# Side-chain changes in an antibody Fv modelled against a bacterial DUF4258 domain-containing protein

Target sequence: MARRDFEYLSELYDIETIAQGTGVRARHILNRQFGKKYKWFKKKGKALIQYSDGRIVEAEIHWFEARGIGRVDEKSIKELN

Starting Fv sequences: VH: EVQLVQSGAEVKKPGESLKISCKGSGYTFTDHHMGWVRQMPGKGLEWMGIIYPGDSDTRYSPSFQGQVTISADKSITTAYLQWSSLKASDTAMYYCARESFITRTRLGYWGQGTLVTVSS VL: DIVMTQTPLSSPVTLGQPASISCRSSQSLVSIDGDNRLSWLQQRPGQPPRLLIYKGSKRVSGVPDRFSGSGAGTDFTLKISRVEAEDVGVYYCMQDYGIAITFGGGTKVEIK

Here is the predicted structure of the unmutated complex.
Amino acid sequence: MARRDFEYLSELYDIETIAQGTGVRARHILNRQFGKKYKWFKKKGKALIQYSDGRIVEAEIHWFEARGIGRVDEKSIKELN
Amino acid sequence: EVQLVQSGAEVKKPGESLKISCKGSGYTFTDHHMGWVRQMPGKGLEWMGIIYPGDSDTRYSPSFQGQVTISADKSITTAYLQWSSLKASDTAMYYCARESFITRTRLGYWGQGTLVTVSS
Amino acid sequence: DIVMTQTPLSSPVTLGQPASISCRSSQSLVSIDGDNRLSWLQQRPGQPPRLLIYKGSKRVSGVPDRFSGSGAGTDFTLKISRVEAEDVGVYYCMQDYGIAITFGGGTKVEIK
């Protein structure tokens, strides 16, 4: 279940790259936002988060990032507890 | 706890070189962008550039391209801002700032600042 | 580069009264995830900037609720509902939507 409406209660840990470059399907939309081509990464990591309904969970978060731009489109993908 | 500790104040003469530092702790240094910001006396904030220490990818504001060097040493979790030849107009407060996942900003955690004074 | 226009330049305020600061960007700051890439910084005298508000309206943990951010797209407002002595300082809006990060010119809040 992917959820976007949450706040972090901790920093991210166990960060891994799961796709990069042409393996990032969203790269065309992301490049359009910034007006030129970048090398995009899709990454995952873990954090303690709080959803808008108040539930606090440890979750696996996925996001996209590019050098110089930082992180975009963070989603909670999987609750770990 | 994320901490950014910058090197101490510097008093220099025009033409001298300088390298100031920003030591990061409490996080994985190679996983987060680190930026540099200038504040001239009595003036606002100016973004100078940003580095990703994991692969040393470095991006500069057009105003600062060729004027300074941004670098990092991941073995001691330290970012640097460097001038080869200082000018009086380089007199300013310099901040490092790290991207924050919690606040979803590229300049979310700020160092204490390093005052650089360049005068004859 | 995205130009950030901040008004007023100075906001002298009677203690306990509200203050309102406007920030306008030369283009929309709405990212593909729907978030406004607009933050508000506070710089107290002699101190480094600190982040108060992110995503246009979210308070950083520990920021008093008398600070509120509103707006979207190109027009944003920071409000202080009841100004206290500790609120004296310069406030900056900041965008990190584009490659280059840019700031508003700053608004000095002071007690009159």
């Amino acid at each position: 279940m992917a959820r976007r409406d949450f706040e972090y209660l901790s920093e991210l840990y166990d960060i891994e790259t799961i796709a990069q470059g042409t393996g990032v399907r969203a790269r065309h939309i992301l490049n359009r936002q910034f007006g030129k081509k970048y090398k995009w990464f899709k990454k995952k990591g873990k954090a303690l988060i709080q959803y808008s309904d108040g539930r606090i969970v440890e979750a696996e978060i996925h996001w996209f990032e590019a050098r110089g731009i930082g992180r975009v489109d963070e989603k909670s993908i999987k609750e770990l507890n | 706890e994320v901490q950014l500790v910058q090197s101490g104040a510097e008093v220099k003469k025009p033409g001298e070189s300088l390298k100031i530092s920003c030591k990061g702790s409490g996080y994985t240094f190679t996983d987060h962008h680190m930026g540099w910001v200038r504040q001239m006396p009595g003036k606002g904030l100016e973004w100078m550039g940003i580095i990703y220490p994991g692969d040393s990818d470095t991006r500069y504001s057009p105003s600062f391209q060729g004027q300074v060097t941004i670098s990092a040493d991941k073995s001691i979790t330290t970012a640097y801002l460097q001038w080869s030849s200082l000018k009086a107009s380089d007199t300013a407060m310099y901040y490092c700032a790290r991207e924050s996942f919690i606040t979803r900003t590229r300049l979310g955690y700020w160092g204490q600042g390093t005052l650089v004074t360049v005068s004859s | 580069d995205i130009v950030m226009t901040q008004t007023p330049l100075s906001s002298p305020v009677t203690l306990g009264q509200p203050a309102s600061i406007s920030c306008r960007s030369s283009q929309s700051l709405v990212s593909i995830d729907g978030d406004n890439r607009l933050s508000w910084l506070q710089q107290r005298p002699g101190q480094p900037p600190r982040l108060l508000i992110y995503k246009g309206s979210k308070r950083v943990s520990g920021v008093p609720d008398r600070f509120s951010g509103s707006g979207a797209g190109t027009d944003f407002t920071l409000k202080i509902s009841r100004v206290e002595a500790e609120d004296v300082g310069v406030y900056y809006c900041m965008q990190d939507y584009g490659i280059a990060i840019t700031f508003g010119g700053g608004t000095k809040v002071e007690i009159k």

The site on the target, a DUF4258 domain-containing protein or one domain of it, combined charged side chains with accessible backbone. In the starting model, the heavy chain met target Glu11, Leu12, Lys43 and Arg67, and the light chain met Gln33 and Tyr38. Both chains hydrogen-bonded to the target backbone between Gly68 and Asp73.

All structures and binding outcomes were computed, and none was measured experimentally. Residues are numbered sequentially along each chain, without an antibody numbering scheme. Each candidate was made from, and compared with, the best design so far, called the template.

## Heavy-chain Tyr52Ala/Arg104Tyr/Tyr109Lys

In short, Tyr52Ala/Arg104Tyr/Tyr109Lys gave worse predicted binding. Ala52 lost a hydrogen bond to target Lys43 and packing against Arg67, and Lys109 lost the bond to target Glu11. Tyr104 still reached target Glu74 but could not form the arginine's salt bridges to Glu7 and Glu74. Any of these losses may have contributed.

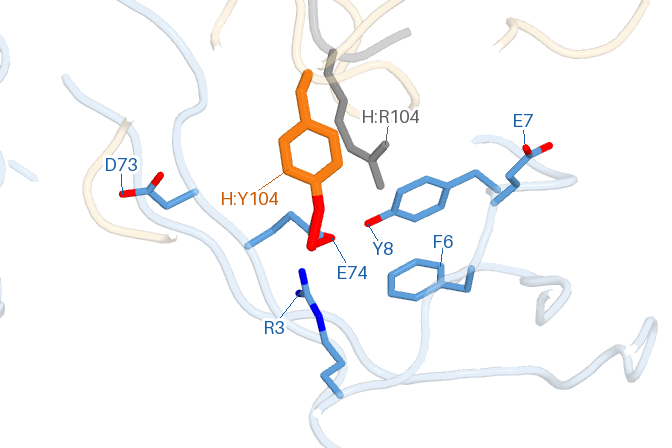
Heavy-chain Arg104Tyr near target Glu7, Tyr8 and Glu74, with the old side chain gray, the new one orange and target residues blue. The close-ups each come from a single predicted structure, whose polar contacts are dashed; the description keeps to bonds found in a majority of the models.

## Heavy-chain Arg59Asp/light-chain Arg37Asn

With Arg59Asp/Arg37Asn, engagement was predicted to be severely impaired. Light-chain Arg37 had hydrogen-bonded to the backbone of target Arg71, whereas heavy-chain Arg59 had only grazed target Tyr38, Arg67 and Gly68. The candidate could not be placed reliably on the target, so the cause remained unresolved.

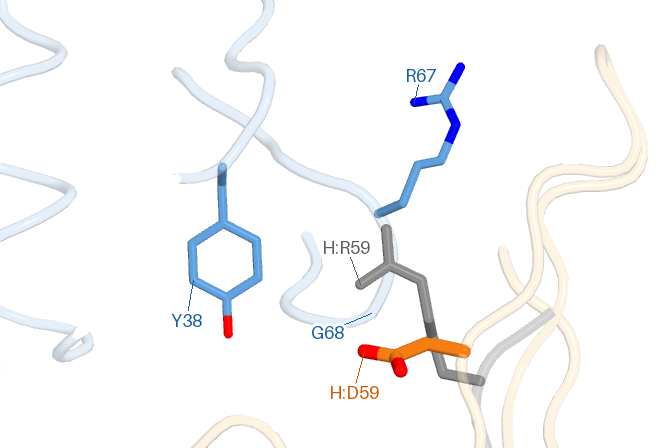
Heavy-chain Arg59Asp with target Tyr38, Arg67 and Gly68.

## Heavy-chain Phe101His/light-chain Tyr54Asp

The predicted effect of Phe101His/Tyr54Asp was improved engagement. In CDR-H3, His101 kept the phenylalanine's packing against target Leu12 and Arg71, and its polar ring added a hydrogen bond to Arg71. Framework Asp54 gave up the tyrosine's bond to target Glu7. Their contributions were not separated here, and both changes entered the template.

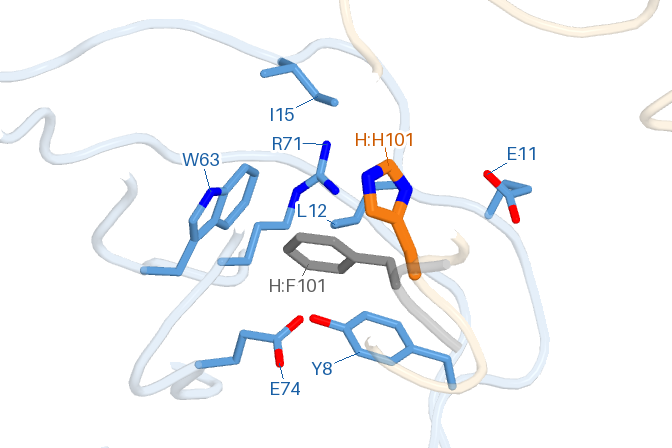
Heavy-chain Phe101His with target Glu11, Leu12 and Arg71.

## Light-chain Asp33His

In this binder, Asp33His greatly reduced predicted binding. Asp33 of CDR-L1 had packed against target Asp73 and hydrogen-bonded to its backbone despite their like charges. The bulkier histidine may have disrupted that fit, although no dependable model of the complex emerged to show it.

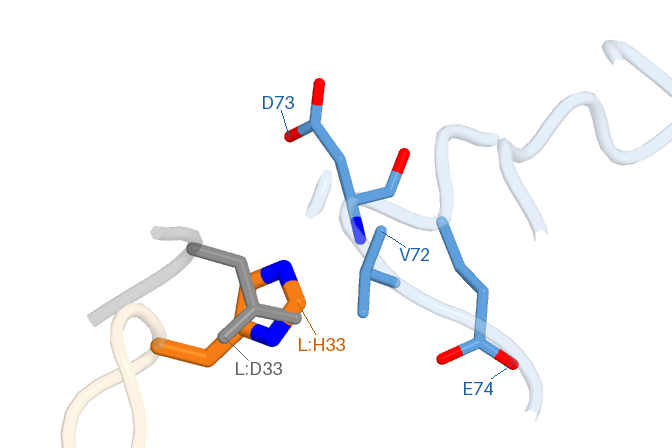
Light-chain Asp33His with target Val72, Asp73 and Glu74.

## Heavy-chain Arg106Asn

As for Arg106Asn, predicted binding suffered. Arg106 of CDR-H3 had lain along target Gly68 to Gly70, hydrogen-bonding to the backbone of Gly68 and Ile69. Asn106 merely brushed target Ile69, suggesting that it was too short to substitute. Light-chain bonds to target Gln33 also disappeared.

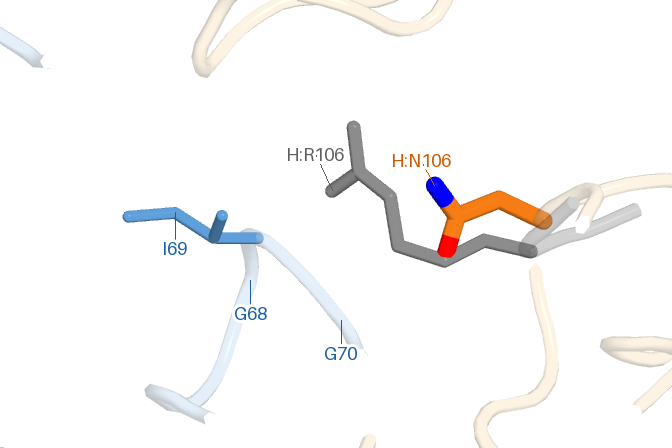
Heavy-chain Arg106Asn with target Gly68, Ile69 and Gly70.

## Heavy-chain Arg104Asn

In brief, Arg104Asn gave better predicted binding. In the template, Arg104 of CDR-H3 had only rested against target Glu74, without its initial salt bridges. Asn104 packed against target Arg71 and hydrogen-bonded to its backbone, a role plausibly suited to a compact amide. Light-chain Asp35 also gained a salt bridge to target Arg4. The change was carried forward.

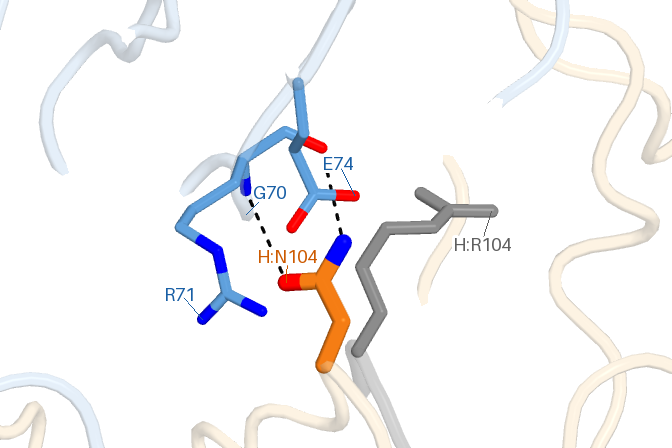
Heavy-chain Arg104Asn with target Gly70, Arg71 and Glu74.

## Heavy-chain His101Phe

With the reversion His101Phe, engagement was expected to be greatly impaired. Phe101 packed against target Leu12, Ile15 and Arg71 but lost the histidine's hydrogen bonds with Glu11 and the Leu12 backbone. This single change suggested that, in this template, nonpolar packing could not replace the histidine's polar contacts.

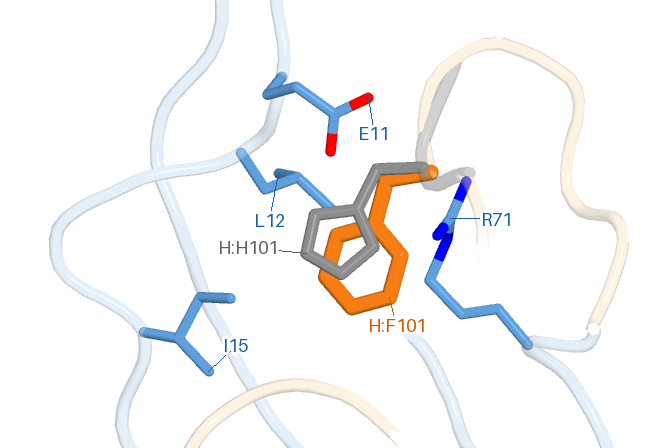
Heavy-chain His101Phe with target Glu11, Leu12, Ile15 and Arg71.

## Heavy-chain Ser100Arg

The computed effect of Ser100Arg was sharply reduced engagement. Ser100 had lightly touched target Glu11 and Arg71, and the arginine found no lasting partner. Neighboring heavy-chain His101 lost its bond to the target Leu12 backbone, and Ile102 its packing against target Ser10. The large side chain may therefore have disturbed CDR-H3.

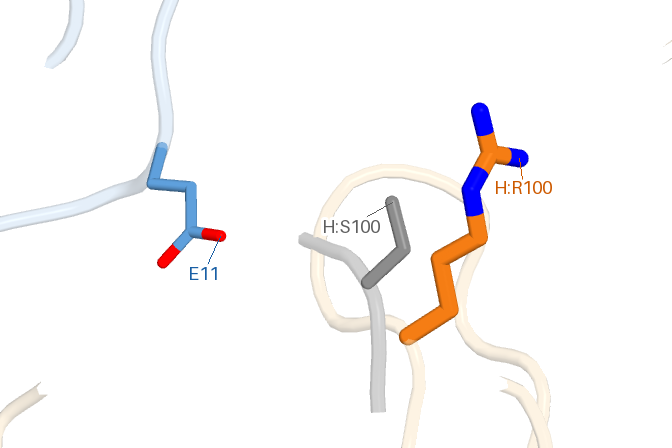
Heavy-chain Ser100Arg with target Glu11.

## Heavy-chain His32Phe

In this binder, His32Phe did not appreciably alter predicted binding. The CDR-H1 residue exchanged a hydrogen bond to target Glu11 for packing against it, apparently an even trade. The template kept histidine.

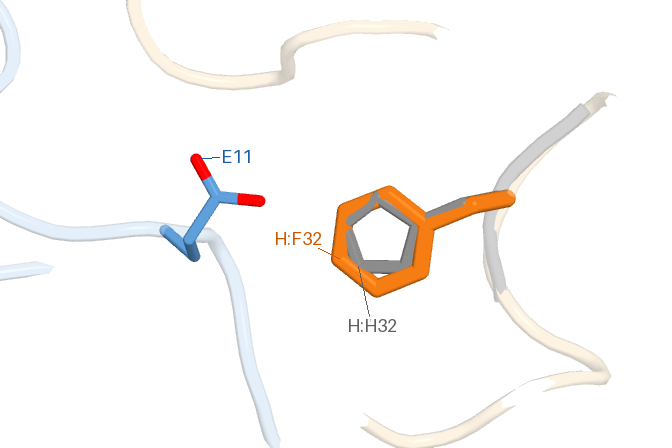
Heavy-chain His32Phe with target Glu11.

## Heavy-chain Phe29Asn

In the case of Phe29Asn, predicted binding improved. Phe29 had made no persistent target contact, and Asn29 only skimmed target Leu12, so direct contacts explained little. CDR-H1 may have settled differently: heavy-chain Asp31 gained a salt bridge to target Lys43, and His101 another hydrogen bond to target Glu11, although light-chain Lys58 lost its bridge to target Glu7. This candidate became the template.

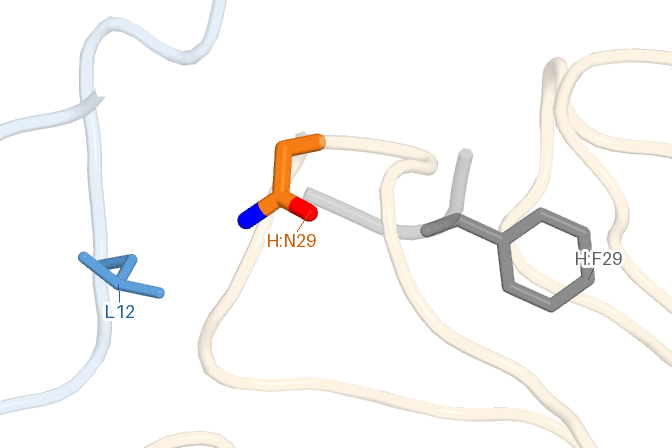
Heavy-chain Phe29Asn with target Leu12, the old binder superimposed on the new pose.

## Heavy-chain Arg106Leu/light-chain Asp33Leu/Tyr97Phe

In short, Arg106Leu/Asp33Leu/Tyr97Phe gave far worse predicted binding. Each nonpolar replacement still packed against the target but surrendered hydrogen bonding: Leu106 to the target Gly68 backbone, Leu33 to the target Asp73 backbone, and Phe97 to target Gln33. Packing alone seemed insufficient, though no single change could be blamed.

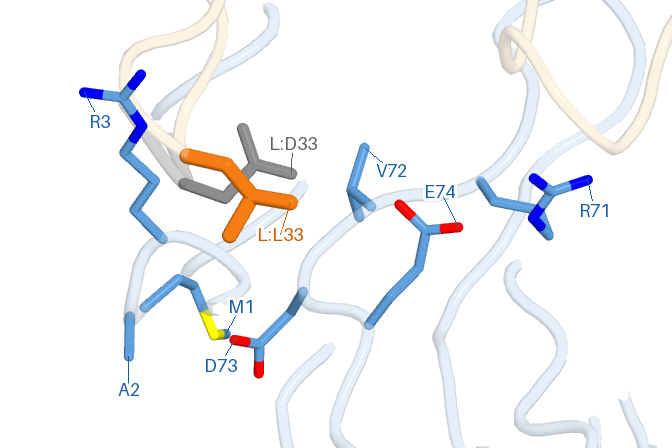
Light-chain Asp33Leu with target Met1, Val72 and Asp73.

## Heavy-chain Asp55Glu/Arg106Gly

When the binder took on Asp55Glu/Arg106Gly, modelled engagement was severely impaired. The Fv shifted, and position 55 in CDR-H2 exchanged its salt bridge with target Arg67 for one with Arg27. Gly106, lacking a side chain, lost contact with target Gly68 and Ile69. Either change could have driven the shift.

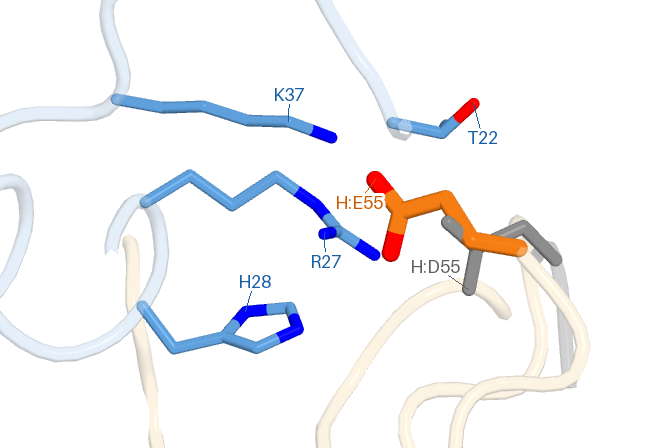
Heavy-chain Asp55Glu with target Thr22 and Arg27, the old binder superimposed on the new pose.

## Heavy-chain Tyr52Pro/light-chain Asp35Gly

The predicted effect of Tyr52Pro/Asp35Gly was reduced engagement. Pro52 still lay against target Arg67 but had no hydroxyl to bond with Lys43. Gly35 removed a like-charge approach to target Glu74, but also the salt bridge to Arg4. The lost polar contacts may have outweighed that relief.

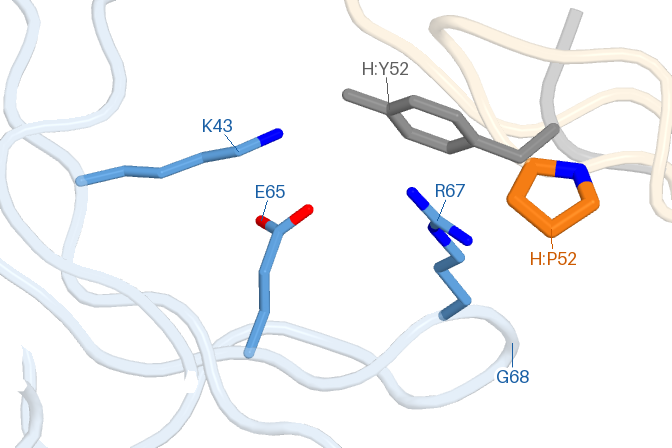
Heavy-chain Tyr52Pro with target Lys43, Glu65 and Arg67.

## Heavy-chain His101Asn

In this binder, His101Asn strongly reduced predicted binding. Asn101 hydrogen-bonded to the backbone of target Ser10 and Leu12 but lost the bonds to Glu11 and Arg71. Heavy-chain Ile102 also lost contacts with target Tyr8 and Glu11. Alongside the phenylalanine result, this suggested that the position needed both a ring and polarity.

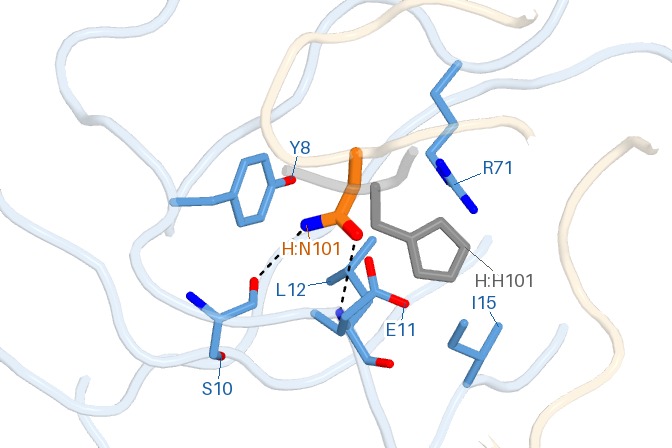
Heavy-chain His101Asn with target Tyr8, Ser10, Glu11, Leu12 and Arg71.

## Heavy-chain Asp31Glu/light-chain Ser31Leu/Ile99Thr

As for Asp31Glu/Ser31Leu/Ile99Thr, predicted binding improved. Light-chain Leu31 packed against the helical target residues Gln33 and Phe34, which the small serine had scarcely reached. Heavy-chain Glu31 kept the contacts with target Ile15 and Lys43 while nearing the like-charged Glu65. Light-chain Thr99 preserved packing against target Tyr38, Gly68 and Ile69. The leucine's added nonpolar surface was a plausible contributor but was not tested alone. All three changes were retained.

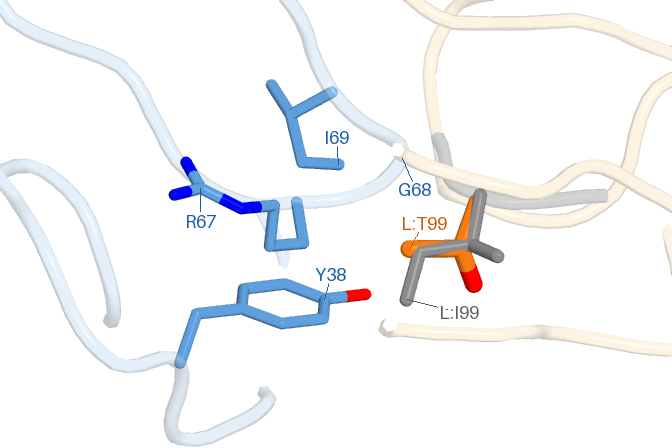
Light-chain Ile99Thr with target Tyr38, Gly68 and Ile69.

## The resulting design and the target's preferences

The best design carried heavy-chain Phe29Asn/Asp31Glu/Phe101His/Arg104Asn and light-chain Ser31Leu/Tyr54Asp/Ile99Thr. Its interface was modelled with confidence, and its predicted binding was far better than that of the starting Fv.

Final sequences: VH: EVQLVQSGAEVKKPGESLKISCKGSGYTNTEHHMGWVRQMPGKGLEWMGIIYPGDSDTRYSPSFQGQVTISADKSITTAYLQWSSLKASDTAMYYCARESHITNTRLGYWGQGTLVTVSS VL: DIVMTQTPLSSPVTLGQPASISCRSSQSLVLIDGDNRLSWLQQRPGQPPRLLIDKGSKRVSGVPDRFSGSGAGTDFTLKISRVEAEDVGVYYCMQDYGTAITFGGGTKVEIK

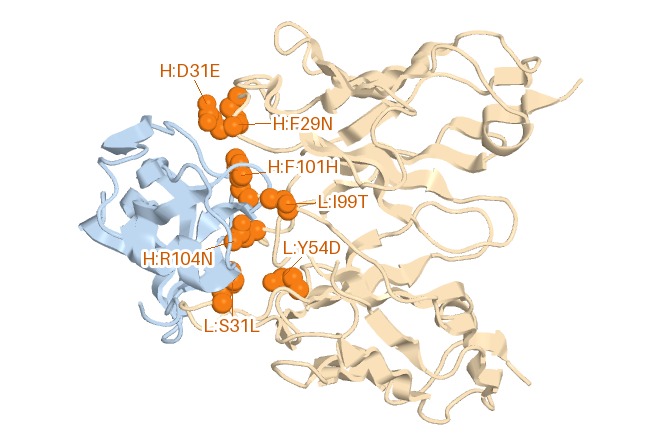
The final complex, with the target pale blue, the binder pale orange and side chains that differ from the start as orange spheres.

The predictions favored side chains that combined packing with hydrogen bonds to the target backbone. The clearest evidence lay in heavy-chain CDR-H3: histidine at 101 beside target Glu11 and Leu12, a compact asparagine at 104 against target Arg71, and a long arginine at 106 along target Ile69. Light-chain Asp33 played a similar part at target Asp73. Heavy-chain Asn29 was also favored, probably indirectly.

Combined changes gave less certain support to heavy-chain Tyr52 and acidic residues at 31 and 55, facing target Lys43 and Arg67. The same held for light-chain Asp35 opposite target Arg4, light-chain Arg37 at the target backbone, and light-chain Leu31 and Tyr97 against target Gln33 and Phe34.

The predictions disfavored phenylalanine or asparagine at heavy-chain 101, a bulky arginine at 100, shorter residues at 106, and histidine at light-chain 33. They also disfavored trading several hydrogen bonds for nonpolar packing, although one such trade was tolerated at heavy-chain 32.